The binder covers a patch where a short loop meets neighbouring helices on chorismate mutase from Alphaproteobacteria, an enzyme that converts chorismate to prephenate. The sequence shown may be one domain of the protein. The patch mixes greasy side chains with polar and acidic ones, so a binder here needs both shape and suitable polar partners.

The binder is an antibody Fv, made of VH and VL. Every structure and every binding effect described here comes from calculation, not from an experiment, and whether any design really binds is unknown. Residues are numbered sequentially along each chain shown, not by an antibody scheme.

Target: MTSYKPAQDCNSMAELRLEIDAIDMALVDLLARRAGYIDRAVDLKPTEGLPARIPARVNEVLANVSKRAAESGLDPQLAETLWTELIEWSIQRESDTLGG

Starting design: VH: EVQLQQSGPELVKPGASVKISCKASGYIFTYDDIHWVKQSHGKSLEWVGYTDRVTGHKGYNQKFKSKATLTLDNSSRTAYMELRSLTSEDSAVYYCVRGVDDGDKANYFYWGQGTTLTVSS VL: DIKMTQSPSSMYASLGERVTITCKASQGIYDYLSWFQQKPGKSPKTLIYRASNLADGVPSRFSGSGSGQDYSLTISSLEYEDMGIYYCLQALTDTATFGAGTKLELK

This is the structural model for those sequences.
């Protein structure tokens, strides 16, 4: 599962759905890893005096993923929507622990 | 390039409400926070609050939390601050301030021209 | 809320003099600090962003420095047009705060 059949080489919906399902599983694994780093941030931010929400960092993350989306051929608006949800979830998770 | 145009001066009676607008123009694909700042005549700047344009998150100075309501209209790139139950203490110049990230600058602040509010009987 | 203590509240300086204005935050703010200049009857203007970066169109005689809790704005050689009020702002948190301002007057 380190390589996926190119979309143009899928010759049926059954083949295509297998590749989409495999990608979705890999995406969930990456999101779980990302959540692990958010949980680690809960431990680190108090030692550095950082709040759960840093307004400038929110803007920076959105700008970074939007730029990467454009470079990769993904609609930047989709990336913005997805990362808005991820960022807000992450801040809420940190705030629930940090009291922020 | 990035320009902030605020609505014109307001003269209003005590007890009324007013809604001040701030429209951004110029290069548009940026991530930004819209801040509002109060300055009474001859006084320091006071931060009122902000809205993150993309996420919709808002932060308020506690002093203004019952006075001001911040809203956005993303389709027109216009931010609004509504001030309610006006008194003479609300007479001031109000600035909108846009903190942007455009790839070269991080958290770079652009200032509007100010809107003068006079609350008088 | 993060308190910003700006010093001095006012000062007199001569043309050509080196001027330093300071802001101290009640906690570390990780360079999320801006400096602004306001001339009478005008909107504030950004001088410095992220503690040390010079804003567009600002003369090179202006510089920002500092880290942690302690930040400074320096004018290397004062000019007449530099008279006005200077403010710092922290925006680390979602409740940003200004310093009280420094009025800079010609001696």
């Amino acid at each position: 599962m380190t390589s996926y059949k190119p979309a143009q080489d899928c010759n049926s919906m059954a083949e295509l759905r297998l590749e989409i399902d495999a990608i979705d599983m890999a995406l969930v694994d990456l999101l779980a890893r990302r959540a692990g780093y958010i949980d680690r941030a809960v431990d680190l931010k108090p030692t550095e005096g950082l709040p759960a929400r840093i307004p400038a960092r929110v803007n920076e993350v959105l700008a970074n993923v939007s730029k990467r989306a454009a470079e990769s051929g993904l609609d930047p608006q989709l990336a913005e929507t997805l990362w808005t949800e991820l960022i807000e979830w992450s801040i809420q998770r940190e705030s629930d622990t940090l009291g922020g | 390039e990035v320009q902030l145009q605020q609505s014109g001066p307001e003269l209003v009676k005590p007890g009324a409400s007013v809604k001040i607008s701030c429209k951004a123009s110029g290069y548009i694909f940026t991530y930004d926070d819209i801040h509002w700042v109060k300055q009474s005549h001859g006084k320091s700047l006071e931060w009122v609050g902000y809205t993150d344009r993309v996420t919709g998150h808002k932060g308020y100075n506690q002093k203004f939390k019952s006075k001001a309501t911040l809203t956005l209209d993303n389709s027109s790139r216009t931010a609004y601050m509504e001030l309610r139950s006006l008194t003479s203490e609300d007479s001031a110049v109000y600035y909108c301030v846009r903190g942007v990230d455009d790839g070269d600058k991080a958290n770079y602040f652009y200032w509007g021209q100010g809107t003068t509010l006079t609350v008088s009987s | 809320d993060i308190k910003m203590t700006q010093s001095p509240s006012s000062m007199y300086a001569s043309l050509g003099e080196r001027v330093t204005i300071t802001c101290k935050a009640s906690q570390g703010i990780y360079d999320y600090l801006s400096w602004f200049q306001q001339k009478p009857g005008k909107s504030p203007k950004t001088l410095i962003y992220r503690a040390s970066n010079l804003a567009d169109g600002v003369p090179s005689r202006f510089s920002g420095s500092g880290s942690g809790q302690d930040y400074s704005l320096t004018i290397s050689s004062l000019e007449y047009e530099d008279m006005g009020i200077y403010y710092c702002l922290q925006a680390l948190t979602d409740t940003a705060t200004f310093g009280a301002g420094t009025k800079l007057e010609l001696k």

How does the starting design sit on this patch? VH Tyr31 reaches into a helical area formed by target Asn59, Leu62, Ala63, Ser66 and Glu80, with hydrogen bonds to Ser66 and Glu80. VH Tyr50 rests against target Pro55, and VH His57 meets target Arg53. On the other side, VL Tyr30 and Tyr32 cover the loop from Glu48 to Ala56, helped by VL Leu92 and Asp94. This design is the first incumbent.

**Y30V in VL**

Does VL position 30 need its aromatic ring? The mutation Y30V replaces a tyrosine that lies against target Glu48 and Leu50 and whose side chain hydrogen-bonds to the backbone of Glu48.

The variant is predicted to bind about as well as the incumbent, which stays in place. Val30 keeps only the contact with Leu50, while VL Thr93 picks up one with target Pro51. That new contact may offset part of what the smaller, nonpolar valine gives up.

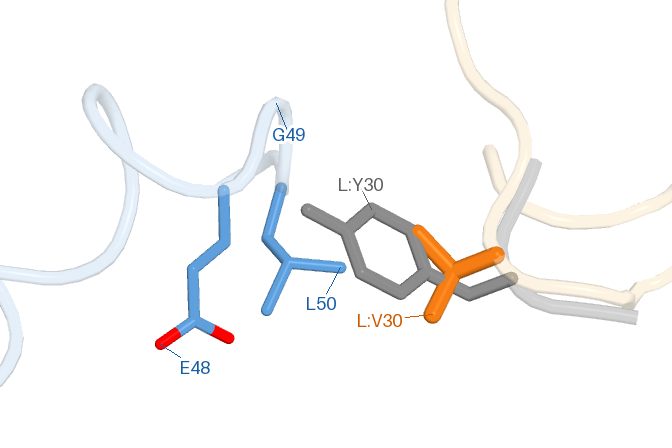
VL Y30V beside target Glu48, Gly49 and Leu50, with the old side chain in gray, the new one in orange and the target's residues in blue. Dashes in these pictures mark polar contacts in a single prediction; the text goes by what most predictions agree on, which may be fewer bonds.

**Y30H in VL**

What if the same tyrosine gives way to a ring that is smaller and more polar? Y30H starts from the same contacts: Glu48, Leu50 and the hydrogen bond to the Glu48 backbone.

This variant ranks better and becomes the incumbent. His30 keeps every one of those contacts, so the contact list does not explain the gain. Histidine's polarity may suit the edge of this acidic loop, but that is only an inference.

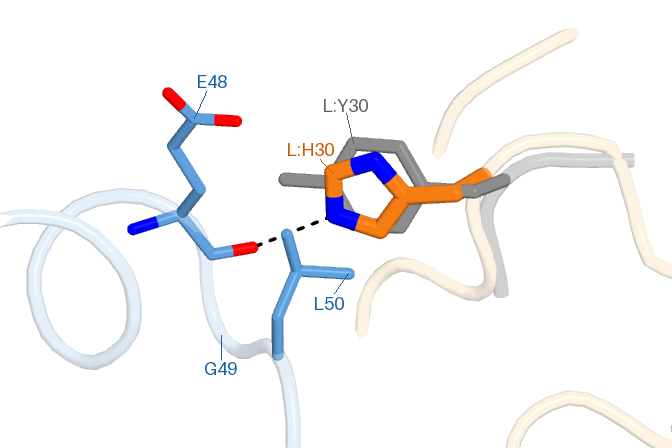
VL Y30H beside target Glu48, Gly49 and Leu50.

**Y50N + D102Y in VH, H30N in VL**

Can three positions change together? In the incumbent, VH Tyr50 rests against target Pro55, VH Asp102 has no lasting contact with the target, and VL His30 holds Glu48 and Leu50.

The predicted effect is strongly negative, and the incumbent is kept. The model finds no reliable placement for the variant, so there are no new contacts to interpret. Two ring-bearing contact residues become small, polar asparagines, which may weaken the packing, but the trial cannot say which mutation does the harm.

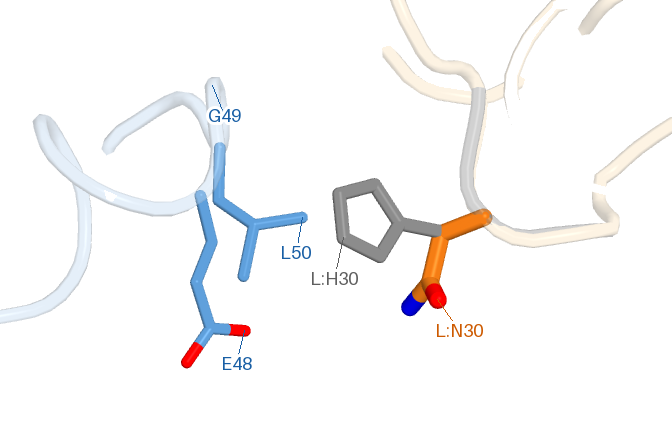
VL H30N, laid onto the earlier design's pose, beside target Glu48, Gly49 and Leu50.

**Y32N in VL**

How much rests on VL Tyr32? Y32N, made alone, removes a ring that lies against target Ile54 and Ala56.

The variant is predicted to bind far worse, and the incumbent stands. Again the model cannot settle on a trustworthy arrangement, so no replacement contacts can be described. Because this is a single mutation, the loss belongs to position 32. Asparagine is probably too small and polar to replace an aromatic surface against these nonpolar neighbours.

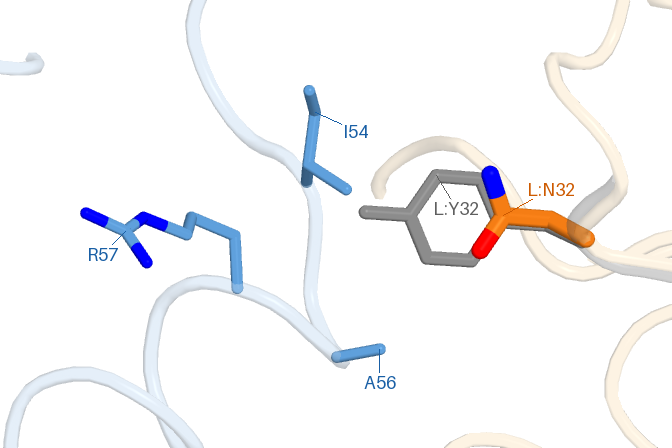
VL Y32N, laid onto the earlier design's pose, beside target Ile54, Ala56 and Arg57.

**V54N in VH**

Would a polar side chain serve at VH position 54? V54N replaces a valine that touches target Leu62 and Glu80.

Affinity is expected to stay about level, and the incumbent does not change. Asn54 still touches Leu62 and now hydrogen-bonds to Glu80. The new polar contact plausibly compensates for the lost nonpolar surface.

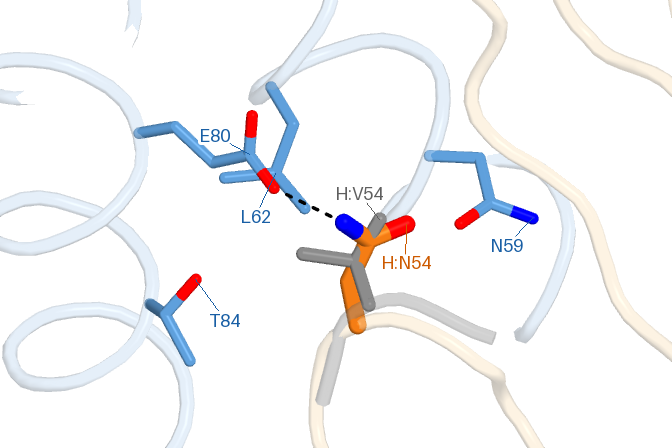
VH V54N beside target Asn59, Leu62, Glu80 and Thr84.

**T55F in VH**

Does a large aromatic side chain help next door? T55F replaces a threonine whose one steady contact in the incumbent is target Thr84.

The variant ranks level with the incumbent, which is retained, even though the contacts multiply. Phe55 spreads over Val58, Leu62, Thr84, Ile87 and Glu88, while VH Val54 gains contact with Thr84 and VH Asp101 with Ala63. The contacts do not show why so much added surface brings no predicted benefit; placing a greasy ring near a charged glutamate may cost something.

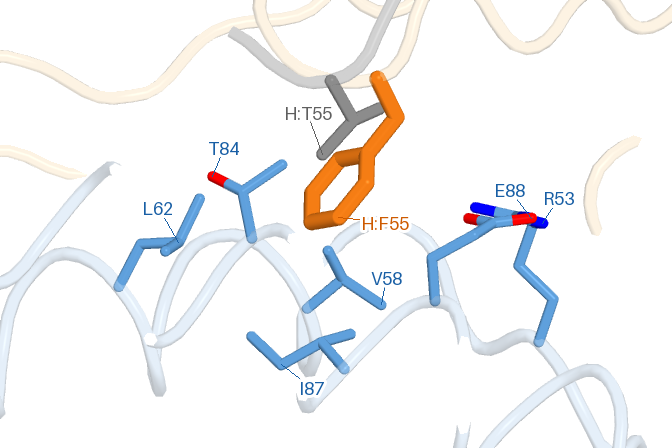
VH T55F beside target Arg53, Val58, Leu62, Thr84, Ile87 and Glu88.

**D33Y in VH**

What does VH position 33 do with a bulky ring? D33Y replaces an aspartate that hydrogen-bonds to target Asn59.

This mutation is expected to reduce affinity, so the incumbent remains. Tyr33 lies against Ala56 and Asn59, but the hydrogen bond is gone. The likely problem is that a large side chain is a poor fit here, despite the contact it makes.

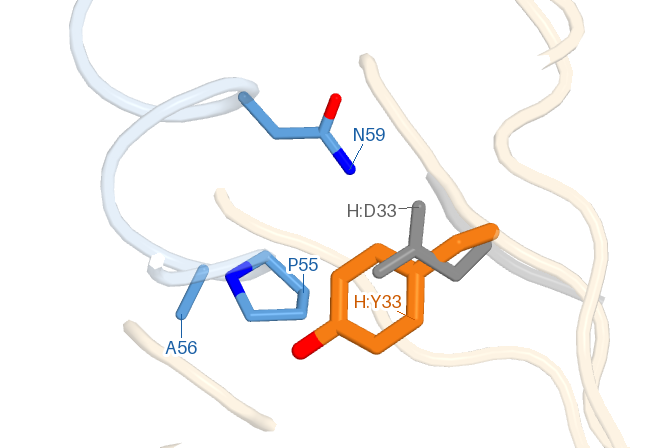
VH D33Y beside target Pro55, Ala56 and Asn59.

**D52N in VH**

Does it matter whether VH position 52 carries a charge? D52N exchanges an aspartate, only marginally in contact with target Val58 and Asn59, for its neutral relative of nearly the same size.

The predicted effect is positive, and this variant becomes the incumbent. Asn52 forms a hydrogen bond with Asn59. That bond, together with the removal of a negative charge from a site rich in glutamates, is a reasonable explanation.

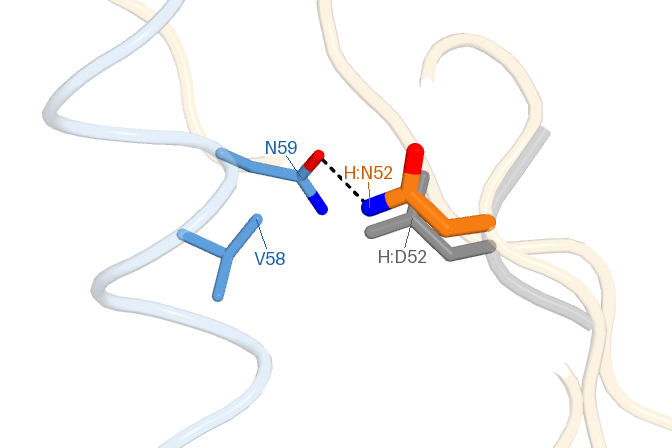
VH D52N beside target Val58 and Asn59.

**V54Y in VH**

If asparagine is tolerated at VH position 54, is tyrosine? V54Y again starts from a valine touching target Leu62 and Glu80.

The variant is predicted to bind worse, and the incumbent holds. Tyr54 makes only fleeting contact with Leu62, Glu80 and Thr84, and at a distance VL Asp94 loses its contact with target Arg53. Tyrosine is probably too bulky to settle here, whereas the smaller valine and asparagine both fit.

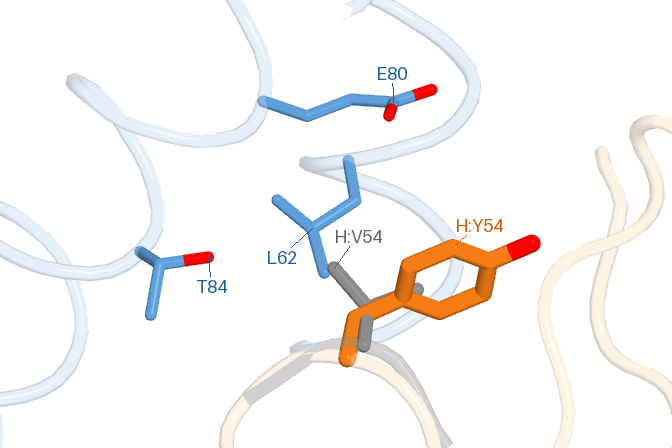
VH V54Y beside target Leu62, Glu80 and Thr84.

**Y31H in VH**

Can another ring replace the busiest VH residue? Y31H changes the tyrosine that touches target Asn59, Leu62, Ala63, Ser66 and Glu80 and hydrogen-bonds to the last two.

The variant ranks about the same, so the incumbent stays. His31 keeps all the contacts except Ser66, including the hydrogen bond to Glu80. A smaller ring with some polarity seems to do most of tyrosine's work.

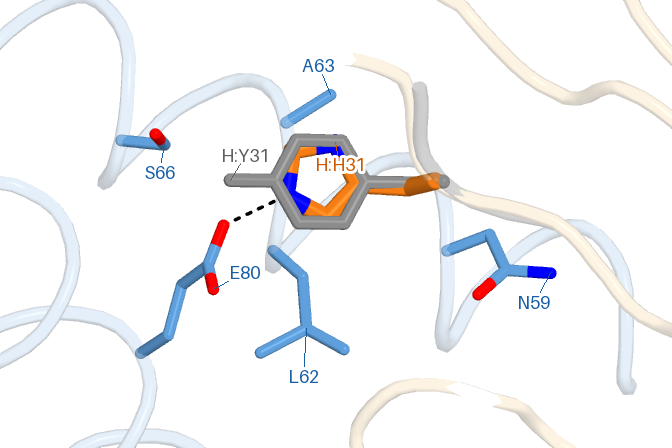
VH Y31H beside target Asn59, Leu62, Ala63, Ser66 and Glu80.

**Y31F in VH**

And if the ring stays but its hydroxyl goes? Y31F starts from the same five contacts and two hydrogen bonds.

No real change in affinity is expected, and the incumbent is unchanged. Phe31 still touches all five target residues but makes neither hydrogen bond, and VH Val54 loses its contact with Glu80. The aromatic surface therefore appears to matter more than either polar link.

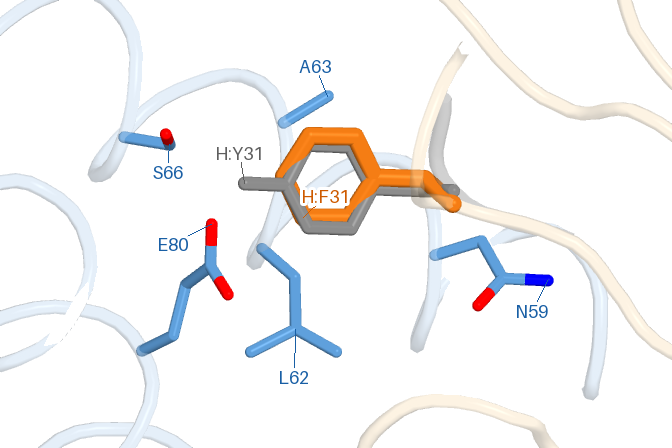
VH Y31F beside target Asn59, Leu62, Ala63, Ser66 and Glu80.

**Y50D + N52V in VH, H30N in VL**

What follows when three contact residues change at once? VH Tyr50 rests against target Pro55, VH Asn52 hydrogen-bonds to Asn59, and VL His30 holds Glu48 and Leu50.

The variant ranks far worse, leaving the incumbent in place. No dependable binding arrangement emerges from the model, so the new contacts are unknown. The set removes a ring beside a proline and puts a negative charge there, and valine cannot renew the side-chain hydrogen bond to Asn59. Any of these could contribute; none can be singled out.

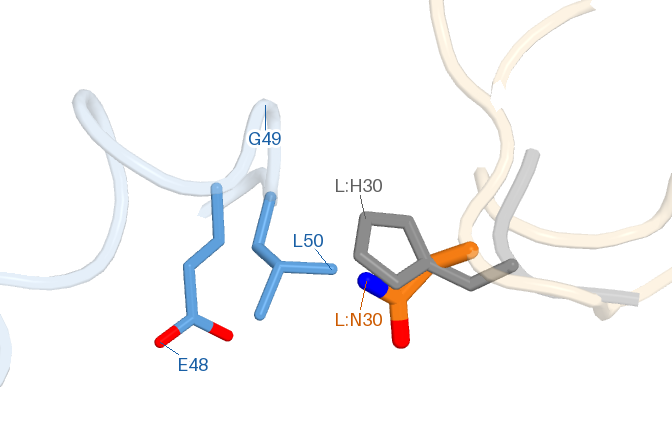
VL H30N beside target Glu48, Gly49 and Leu50.

**D102T + G103P in VH, T95I in VL**

Do residues at the margin of the interface matter? VH Asp102 only grazes target Ala63, while VH Gly103 and VL Thr95 have no steady contact.

Together the mutations are predicted to leave binding about level, and the incumbent is kept. None of the three new residues makes a steady contact with the target. With so little contact before or after, a flat result is unsurprising.

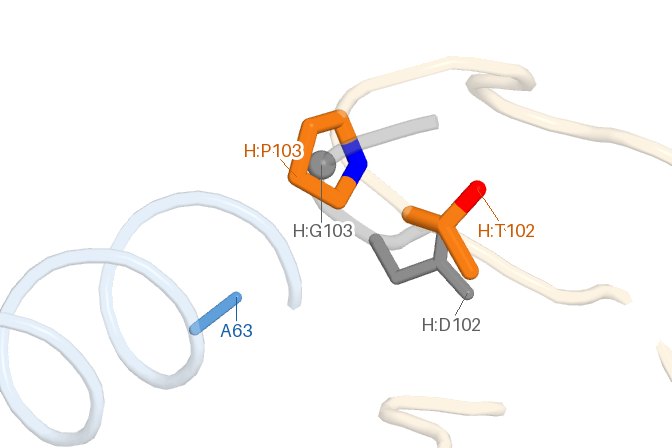
VH D102T + G103P beside target Ala63.

**Y31H + G103P in VH, A91S in VL**

Can a central mutation be combined with two quieter ones? VH Tyr31 has its five contacts and two hydrogen bonds, VH Gly103 has no steady contact, and VL Ala91 only brushes target Pro55.

The variant is predicted to match the incumbent, which stays. His31 again gives up Ser66 and keeps the hydrogen bond to Glu80; Pro103 stays clear of the target, and Ser91 still only brushes Pro55. The ring at position 31 is preserved, which fits the level result.

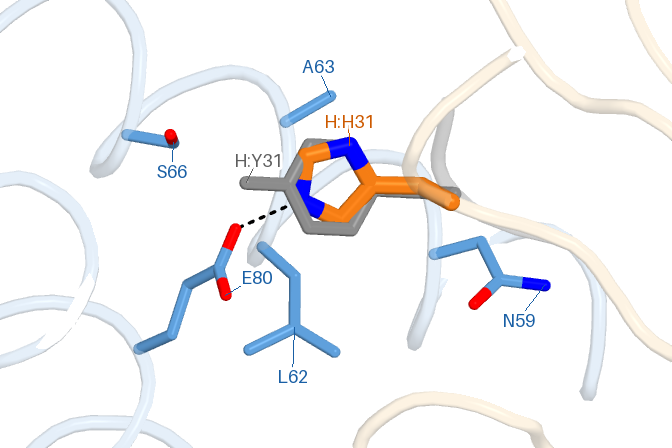
VH Y31H beside target Asn59, Leu62, Ala63, Ser66 and Glu80.

**D33N + G56R + G99S in VH**

What happens when VH position 33 loses its charge but not its size, alongside two other mutations? Asp33 hydrogen-bonds to target Asn59, Gly56 has no steady contact, and Gly99 lightly touches Asn59.

The variant ranks better and becomes the incumbent. The direct contacts do not explain it: Asn33 only skims Pro55, Ala56 and Asn59, and neither Arg56 nor Ser99 holds the target steadily. One inference is charge, since the set removes a negative group and adds a positive one near an acidic surface. The separate contributions remain unknown.

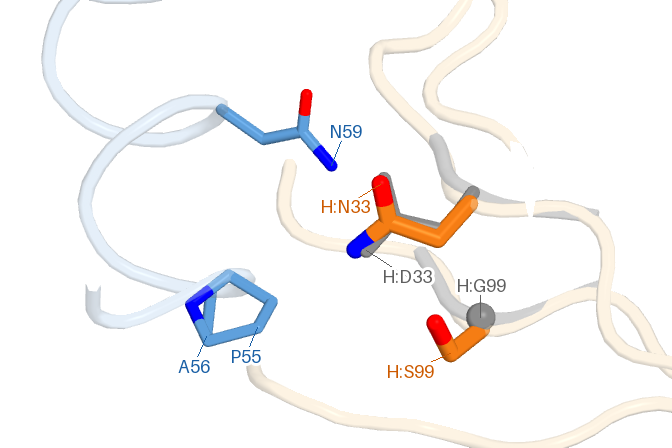
VH D33N + G99S beside target Pro55, Ala56 and Asn59.

**The overall best**

Which design finishes ahead? It is this last variant, carrying D33N, D52N, G56R and G99S in VH and Y30H in VL. It is predicted to bind far better than the starting design, with moderate confidence in its modelled interface.

Final design: VH: EVQLQQSGPELVKPGASVKISCKASGYIFTYDNIHWVKQSHGKSLEWVGYTNRVTRHKGYNQKFKSKATLTLDNSSRTAYMELRSLTSEDSAVYYCVRSVDDGDKANYFYWGQGTTLTVSS VL: DIKMTQSPSSMYASLGERVTITCKASQGIHDYLSWFQQKPGKSPKTLIYRASNLADGVPSRFSGSGSGQDYSLTISSLEYEDMGIYYCLQALTDTATFGAGTKLELK

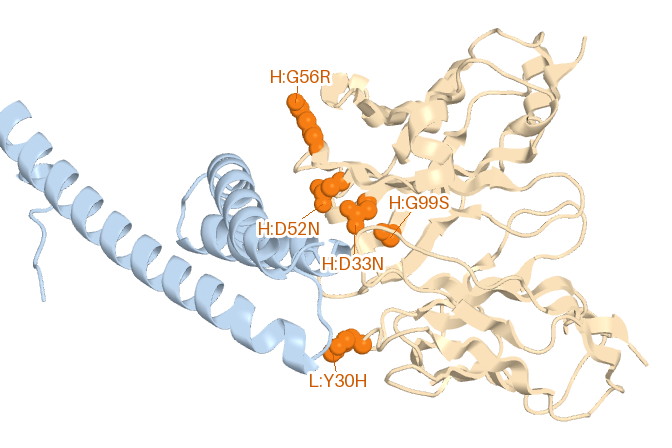
The whole final complex, with the target in pale blue, the binder in pale orange and the side chains that differ from the start as orange spheres.

**What this target wants from a binder**

Which positions carry the interface? The predictions favor aromatic rings at its core. VL position 32 needs tyrosine rather than asparagine against Ile54 and Ala56. VH position 31 accepts tyrosine, histidine or phenylalanine over the Leu62 and Ala63 area, so a ring matters more there than a particular hydrogen bond. Keeping VH Tyr50 against Pro55 is prudent, though its replacements were tried only within groups.

Where does polarity help? At VH position 52, asparagine is favored over aspartate beside Asn59. At VL position 30, histidine is favored over tyrosine or valine near Glu48; asparagine appears only in groups that fail badly, so its own effect is unclear. Asparagine at VH position 33 belongs to a favorable group, but its share is unproven.

What should be avoided? Tyrosine at VH positions 33 and 54 is disfavored, and small side chains suit position 54 better. More contact is not automatically better, as phenylalanine at VH position 55 shows. Extra negative charge is a sensible thing to avoid near the target's glutamates, although that remains an inference.